Interviewer: What chemical problem does this site on a bacterial TPM domain-containing protein pose?

Designer: It mixes exposed aromatic side chains with several arginines, so a binder faces greasy surface and positive charge side by side. None of these binders has been made or tested; structures and binding effects alike are predictions.

Interviewer: The target is: MTRRQILQRMEVPRVEEALRAAERRSSGEIRVSLVPFFWGDVRRAGERAFHRLGMTATRERNGVLIFVVPARRRFAIIGDEGIHARVGQDFWEHVSRILARHFQAGDFTTGLVEGIQEIGERLAAHFPSAGPRDENELPDEVDLGQPV

The starting 94-residue minibinder is: DVDEKEAYKLVKKVRKKLDELIEVYEKLKKVLKDKDELKHLKETIKFTKIALKIYKKIKDDPDKEEEKRELIDYFKEQLKILNEALKKYRKVLQ

The predicted pose of the binder on its target:
Amino acid sequence: MTRRQILQRMEVPRVEEALRAAERRSSGEIRVSLVPFFWGDVRRAGERAFHRLGMTATRERNGVLIFVVPARRRFAIIGDEGIHARVGQDFWEHVSRILARHFQAGDFTTGLVEGIQEIGERLAAHFPSAGPRDENELPDEVDLGQPV
Amino acid sequence: DVDEKEAYKLVKKVRKKLDELIEVYEKLKKVLKDKDELKHLKETIKFTKIALKIYKKIKDDPDKEEEKRELIDYFKEQLKILNEALKKYRKVLQ
């Protein structure tokens, strides 16, 4: 799936609005990476993207990356140590089921928006924002990663 | 389970259509002004080439059946994309 096809098939503005809404409620950071083409180990690629995007730089170690290879309908959810300690493995499996169901049906936008909403609620519950946060210096924009 | 005869036919069609699109792309570079459209075609060719190389490496590996199945599904969609691109851009060159 080319970058043009991703932008044609996905409502990127809806995903970005969901990211902004979630980040207003907490000190955590959520990002989405959409990779046009990748056939290797998706989990390991997601972990590399997590570090490339600087997701460990949050004060509370509460960054979350949703890493997606749309052509394969595959993804990885990478949660940093701070958020993982609060929500546990069962939560990541819950979000994964939401994404998998929608992605199998070809509805990437709805899957991402619902997954972001679930993560955002947990971040707000465990890491509430004290006020406007300029420390969230990572962009809300969806990352269009390079093929490997 | 992957039907090896159907997979062979599909992959052969994809390679043929890829070769045709490469020829069309080289002509389009000279006349098409839309750089985004050219980039999209270049990516289409690149990803199809890489997928065909991966398939060639794994097609006879009994431990790679799931990856093989994923690539066959990719090639089914890719064949549609190649045919649509060829139809569209052969008209542009006329």

How do they meet?

Designer: Through the binder's second and third helices. Its Phe47, Ile50, Ala51, Ile54, Leu71 and Tyr74 cover the target loop bearing Phe37 and Trp39. Its Asp36, Glu43, Glu66 and Glu70 pair with target arginines. Each trial changes the parent, meaning the best binder so far.

Interviewer: What happens with Glu37→Ala/Lys39→Leu/Ala51→Ile, all in helix 2?

Designer: It is predicted to bind far more weakly. In the parent, Glu37 grazes target Arg4, Lys39 sits near the like-charged target Arg3, and Ala51 rests against target Phe37. The variant has no reliable placement, so its contacts cannot identify a cause.

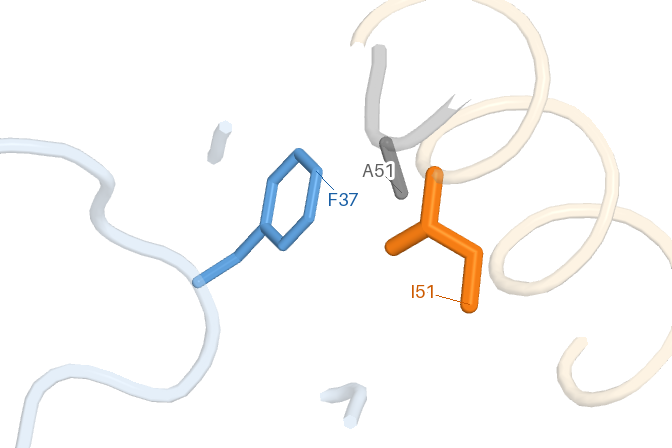
Ala51→Ile beside target Phe37, with the old side chain gray, the new one orange and target residues blue. Each close-up shows one of several predicted models, with close polar atoms joined by dashes; the text goes by what most predictions agree on, which may be fewer bonds.

Interviewer: And Phe47→Met/Ile54→Ser/Glu70→Thr?

Designer: Predicted binding is greatly reduced, and the docking is uncertain. Phe47 lies against target Met1, Thr2, Pro36 and Phe37, Ile54 against target Trp39, and Glu70 pairs with target Arg72 and Arg74. Giving up a ring, a hydrophobic side chain and a charge together may cost too much.

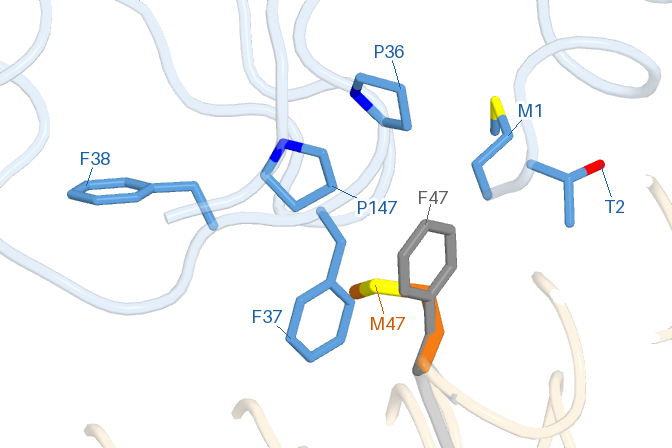
Phe47→Met, overlaid on the parent's pose, near target Met1, Thr2, Pro36 and Phe37.

Interviewer: What about Glu37→Ala/Thr44→Ile/Ile81→Asn?

Designer: This comes out ahead in the prediction and becomes the parent. In helix 3, Ile81 only brushes target Gln5, whereas Asn81 hydrogen-bonds to it, amide to amide. Positions 37 and 44 stay marginal, near target Arg4 and Thr2, and Phe47 loses target Met1. The hydrogen bond is a plausible contributor, though the changes are not separated.

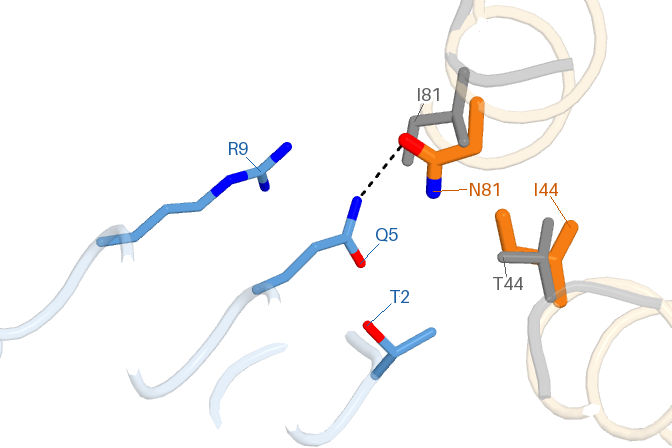
Ile81→Asn and Thr44→Ile with target Thr2, Gln5 and Arg9.

Interviewer: How does Asp3→Asn/Ala51→Ile fare?

Designer: It underperforms in silico. Binder position 3, in a loop, has no lasting contact either way, and Ile51 meets target Phe37 as alanine does. Contacts appear elsewhere, including Lys46 with target Val148, but Glu66 loses its salt bridge to target Arg74. The larger, branched isoleucine may shift how the binder sits.

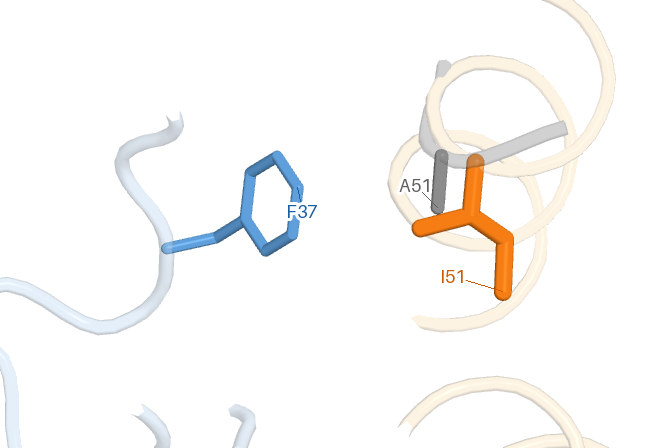
Ala51→Ile next to target Phe37.

Interviewer: And Ala51→Ile/Ile72→Met/Tyr74→Leu?

Designer: That falls far behind in the prediction, with no dependable binding arrangement. Ile72 has no steady contact in the parent, but Tyr74, in helix 3, spans target Phe37, Trp39 and Ala71. Leucine may cover that surface poorly, although Ile51 is also suspect.

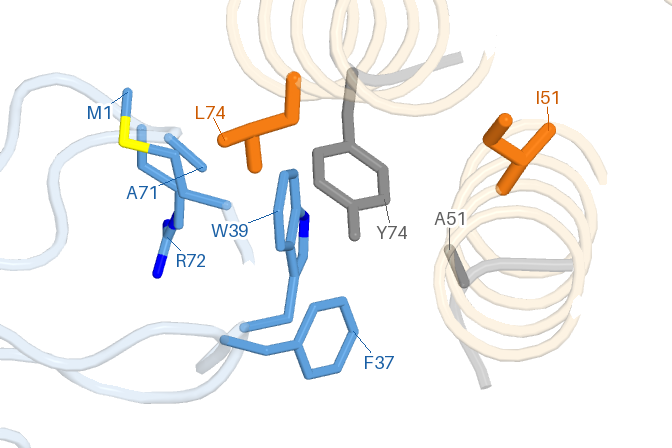
Tyr74→Leu and Ala51→Ile, overlaid on the parent's pose, near target Phe37, Trp39 and Ala71.

Interviewer: What does Ala37→Val/Phe47→Ser/Glu67→Asn do?

Designer: It sharply reduces predicted binding. Ser47 keeps target Phe37 but loses the phenylalanine's contacts with target Thr2, Pro36 and Pro147. Val37 remains peripheral, and Asn67 loses a faint touch on target Trp39, which Glu70 now meets. A small polar serine probably leaves the hydrophobic patch underfilled.

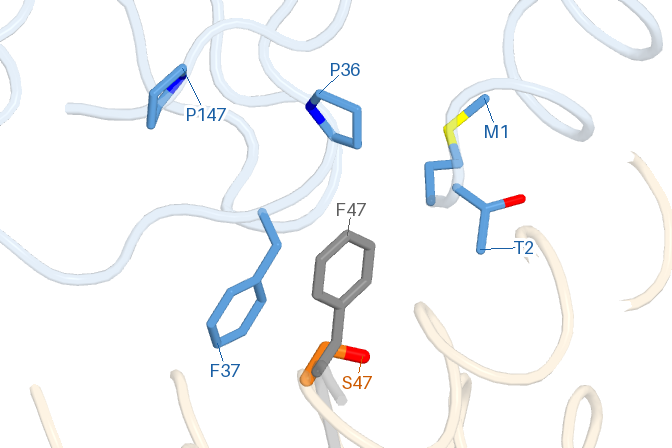
Phe47→Ser among target Thr2, Pro36, Phe37 and Pro147.

Interviewer: What about Glu66→Thr/Tyr74→His/Tyr89→Gly, in helix 3?

Designer: The variant is predicted to bind much more weakly and cannot be placed reliably. Threonine cannot replace Glu66's salt bridge to target Arg74, and histidine offers the target's aromatics a smaller, more polar ring. Tyr89 only skims target Arg4, but glycine could loosen the helix.

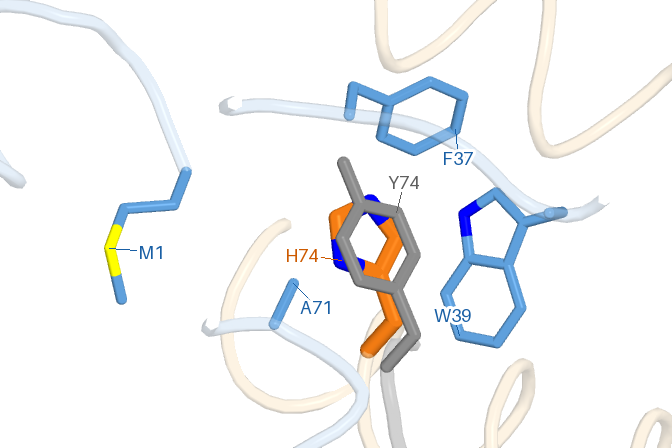
Tyr74→His near target Phe37, Trp39 and Ala71.

Interviewer: And Lys46→Met/Glu66→Leu?

Designer: It underperforms heavily in silico. In helix 2, Met46 reaches target Val148, where lysine has no steady partner. Leu66, however, only grazes target Arg74, and Phe47 loses target Thr2. The lost salt bridge may outweigh the new hydrophobic contact.

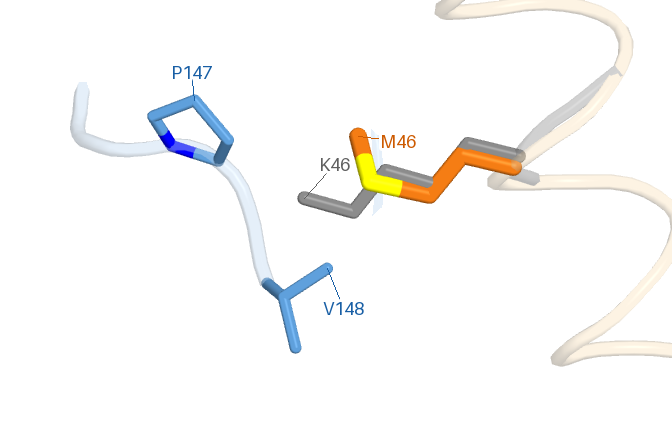
Lys46→Met beside target Pro147 and Val148.

Interviewer: How about Leu71→Tyr/Asn81→Phe?

Designer: Predicted binding drops steeply, and no trustworthy complex emerges. In the parent, Leu71 nestles against target Trp39 and Asn81 hydrogen-bonds to target Gln5. Phenylalanine cannot make that bond, and either new ring might crowd the interface.

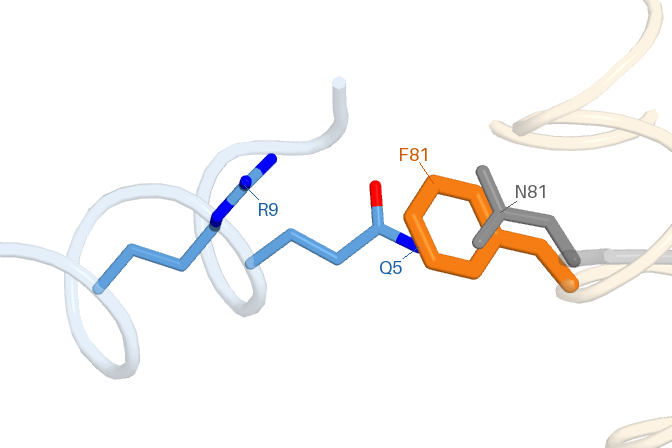
Asn81→Phe near target Gln5 and Arg9.

Interviewer: What follows from Glu66→Ala/Glu70→Pro/Asn81→Gln?

Designer: It comes out far behind in the prediction. Gln81 preserves the hydrogen bond to target Gln5, but the glutamates' salt bridges to target Arg72 and Arg74 vanish. Ala66 makes no steady contact, and Pro70 leans on target Trp39. Lost charge pairing is a likely cause, and proline may also distort helix 3.

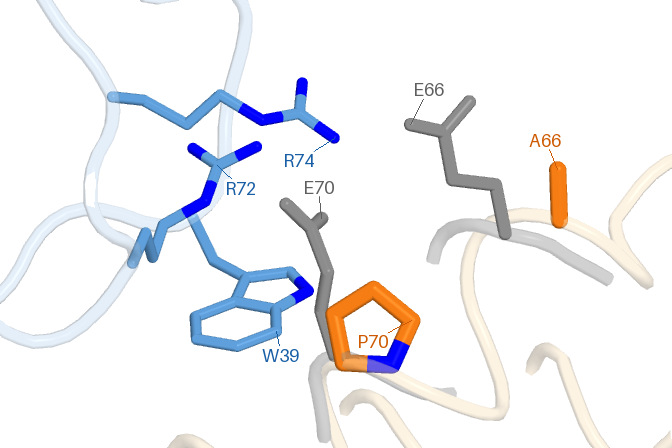
Glu70→Pro and Glu66→Ala with target Trp39, Arg72 and Arg74.

Interviewer: And Glu70→Asp/Tyr74→Trp?

Designer: This is predicted to bind far more weakly. Asp70 still pairs with target Arg72 and Arg74, and Trp74 keeps tyrosine's partners. Farther away, though, binder Asp36 loses its salt bridge to target Arg4, and binder His40 its hydrogen bond to target Thr2. A shorter acid and a larger ring may tilt the binder, satisfying one end at the other's expense.

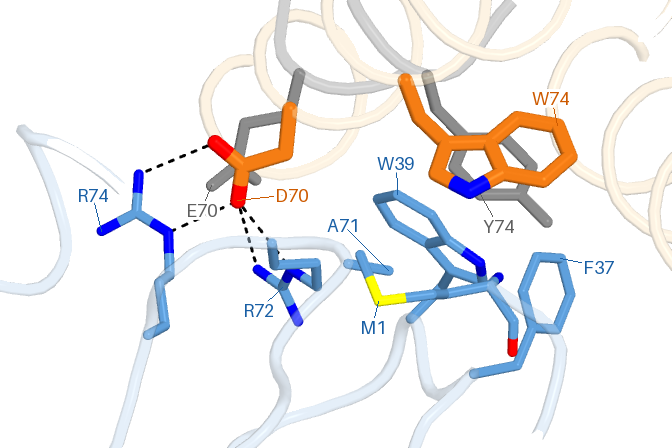
Tyr74→Trp and Glu70→Asp with target Phe37, Trp39, Arg72 and Arg74.

Interviewer: What happens with Lys46→Val/Glu77→Phe?

Designer: It outperforms the parent in silico and replaces it. Neither original side chain has a steady target contact. Now Val46 meets target Val148, and Phe77, in helix 3, meets target Met1. Glu43 and Phe47 also reach target Val148, though Phe47 loses target Thr2. The pair seems to extend the hydrophobic interface while keeping the acids that pair with arginines.

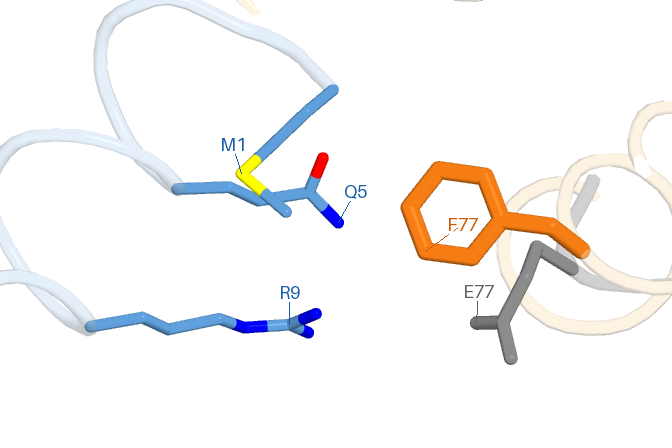
Glu77→Phe near target Met1, Gln5 and Arg9.

Interviewer: And Phe47→His/Ala51→Ile/Tyr74→Leu?

Designer: Predicted binding is greatly reduced. His47 keeps target Phe37 but loses Pro36 and Val148. Leu74 holds target Trp39 while trading Phe37 and Ala71 for Arg72. Ile51 still touches target Phe37, but Glu43's salt bridge to target Arg3 goes, as does Val46's contact. The central packing appears disrupted.

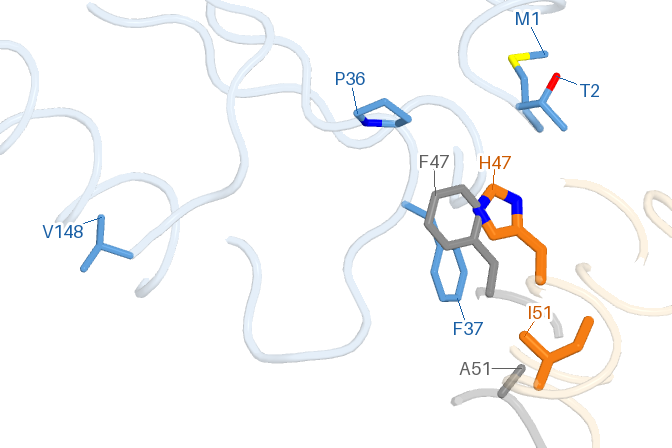
Phe47→His and Ala51→Ile with target Pro36, Phe37 and Val148.

Interviewer: What about Tyr74→Phe/Phe77→Tyr/Tyr89→Met?

Designer: It lands far behind in the prediction. Phe74 retains target Phe37 and Trp39 but loses Ala71. Tyr77 no longer holds target Met1, and Met89 loses a slight contact with target Arg4. Even moving a hydroxyl between rings may matter, though these contacts only partly explain so large a drop.

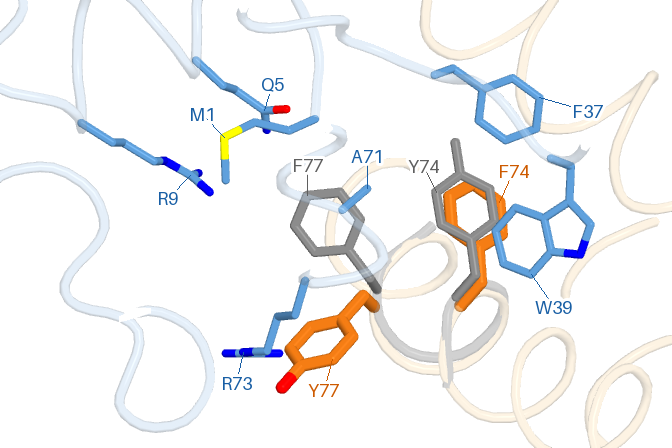
Tyr74→Phe and Phe77→Tyr with target Met1, Phe37, Trp39 and Ala71.

Interviewer: And Phe47→His/Tyr74→Leu?

Designer: It is predicted to bind much more weakly. His47 loses target Val148, Leu74 loses target Ala71, and Ala51 slips off target Phe37. So this pair is costly even without Ile51, probably because the smaller replacements cover less hydrophobic surface.

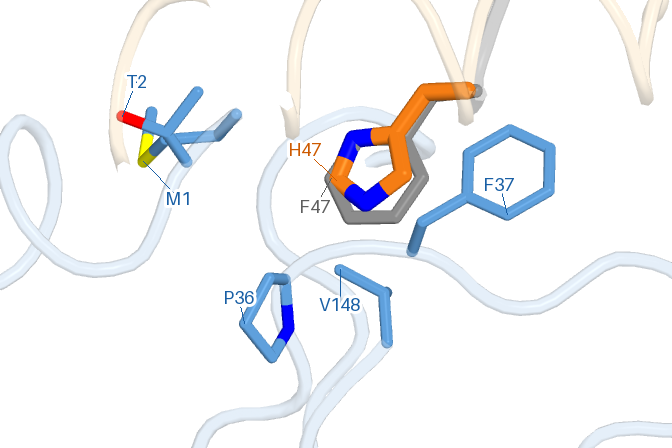
Phe47→His near target Pro36, Phe37 and Val148.

Interviewer: Which design is best overall?

Designer: The one carrying Glu37→Ala/Thr44→Ile/Lys46→Val/Glu77→Phe/Ile81→Asn. It is predicted to bind far more tightly than the start, with a confidently modelled interface.

Its sequence is: DVDEKEAYKLVKKVRKKLDELIEVYEKLKKVLKDKDALKHLKEIIVFTKIALKIYKKIKDDPDKEEEKRELIDYFKFQLKNLNEALKKYRKVLQ

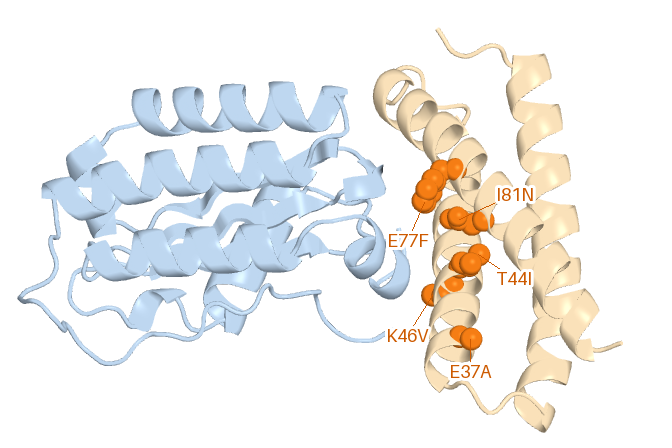
The final complex, with the target pale blue, the binder pale orange and side chains that differ from the start as orange spheres.

Interviewer: What does this target want from a binder?

Designer: The predictions favor a hydrophobic center over target Phe37 and Trp39: aromatic Phe47 and Tyr74, aliphatic Ile50, Ile54 and Leu71, and small Ala51. They favor extending it with Val46 toward target Val148 and Phe77 toward target Met1.

Around that center, they favor acids at binder positions 36, 43 and 70 facing arginines, with His40 and Asn81 hydrogen-bonding to target Thr2 and Gln5. Glu66 seems worth keeping, although its salt bridge is not a steady feature of the final model.

They disfavor replacing Phe47 or Tyr74, putting isoleucine at 51, and removing the acids at 66 and 70. Every trial combines changes, so these preferences are inferred from patterns rather than established for single residues.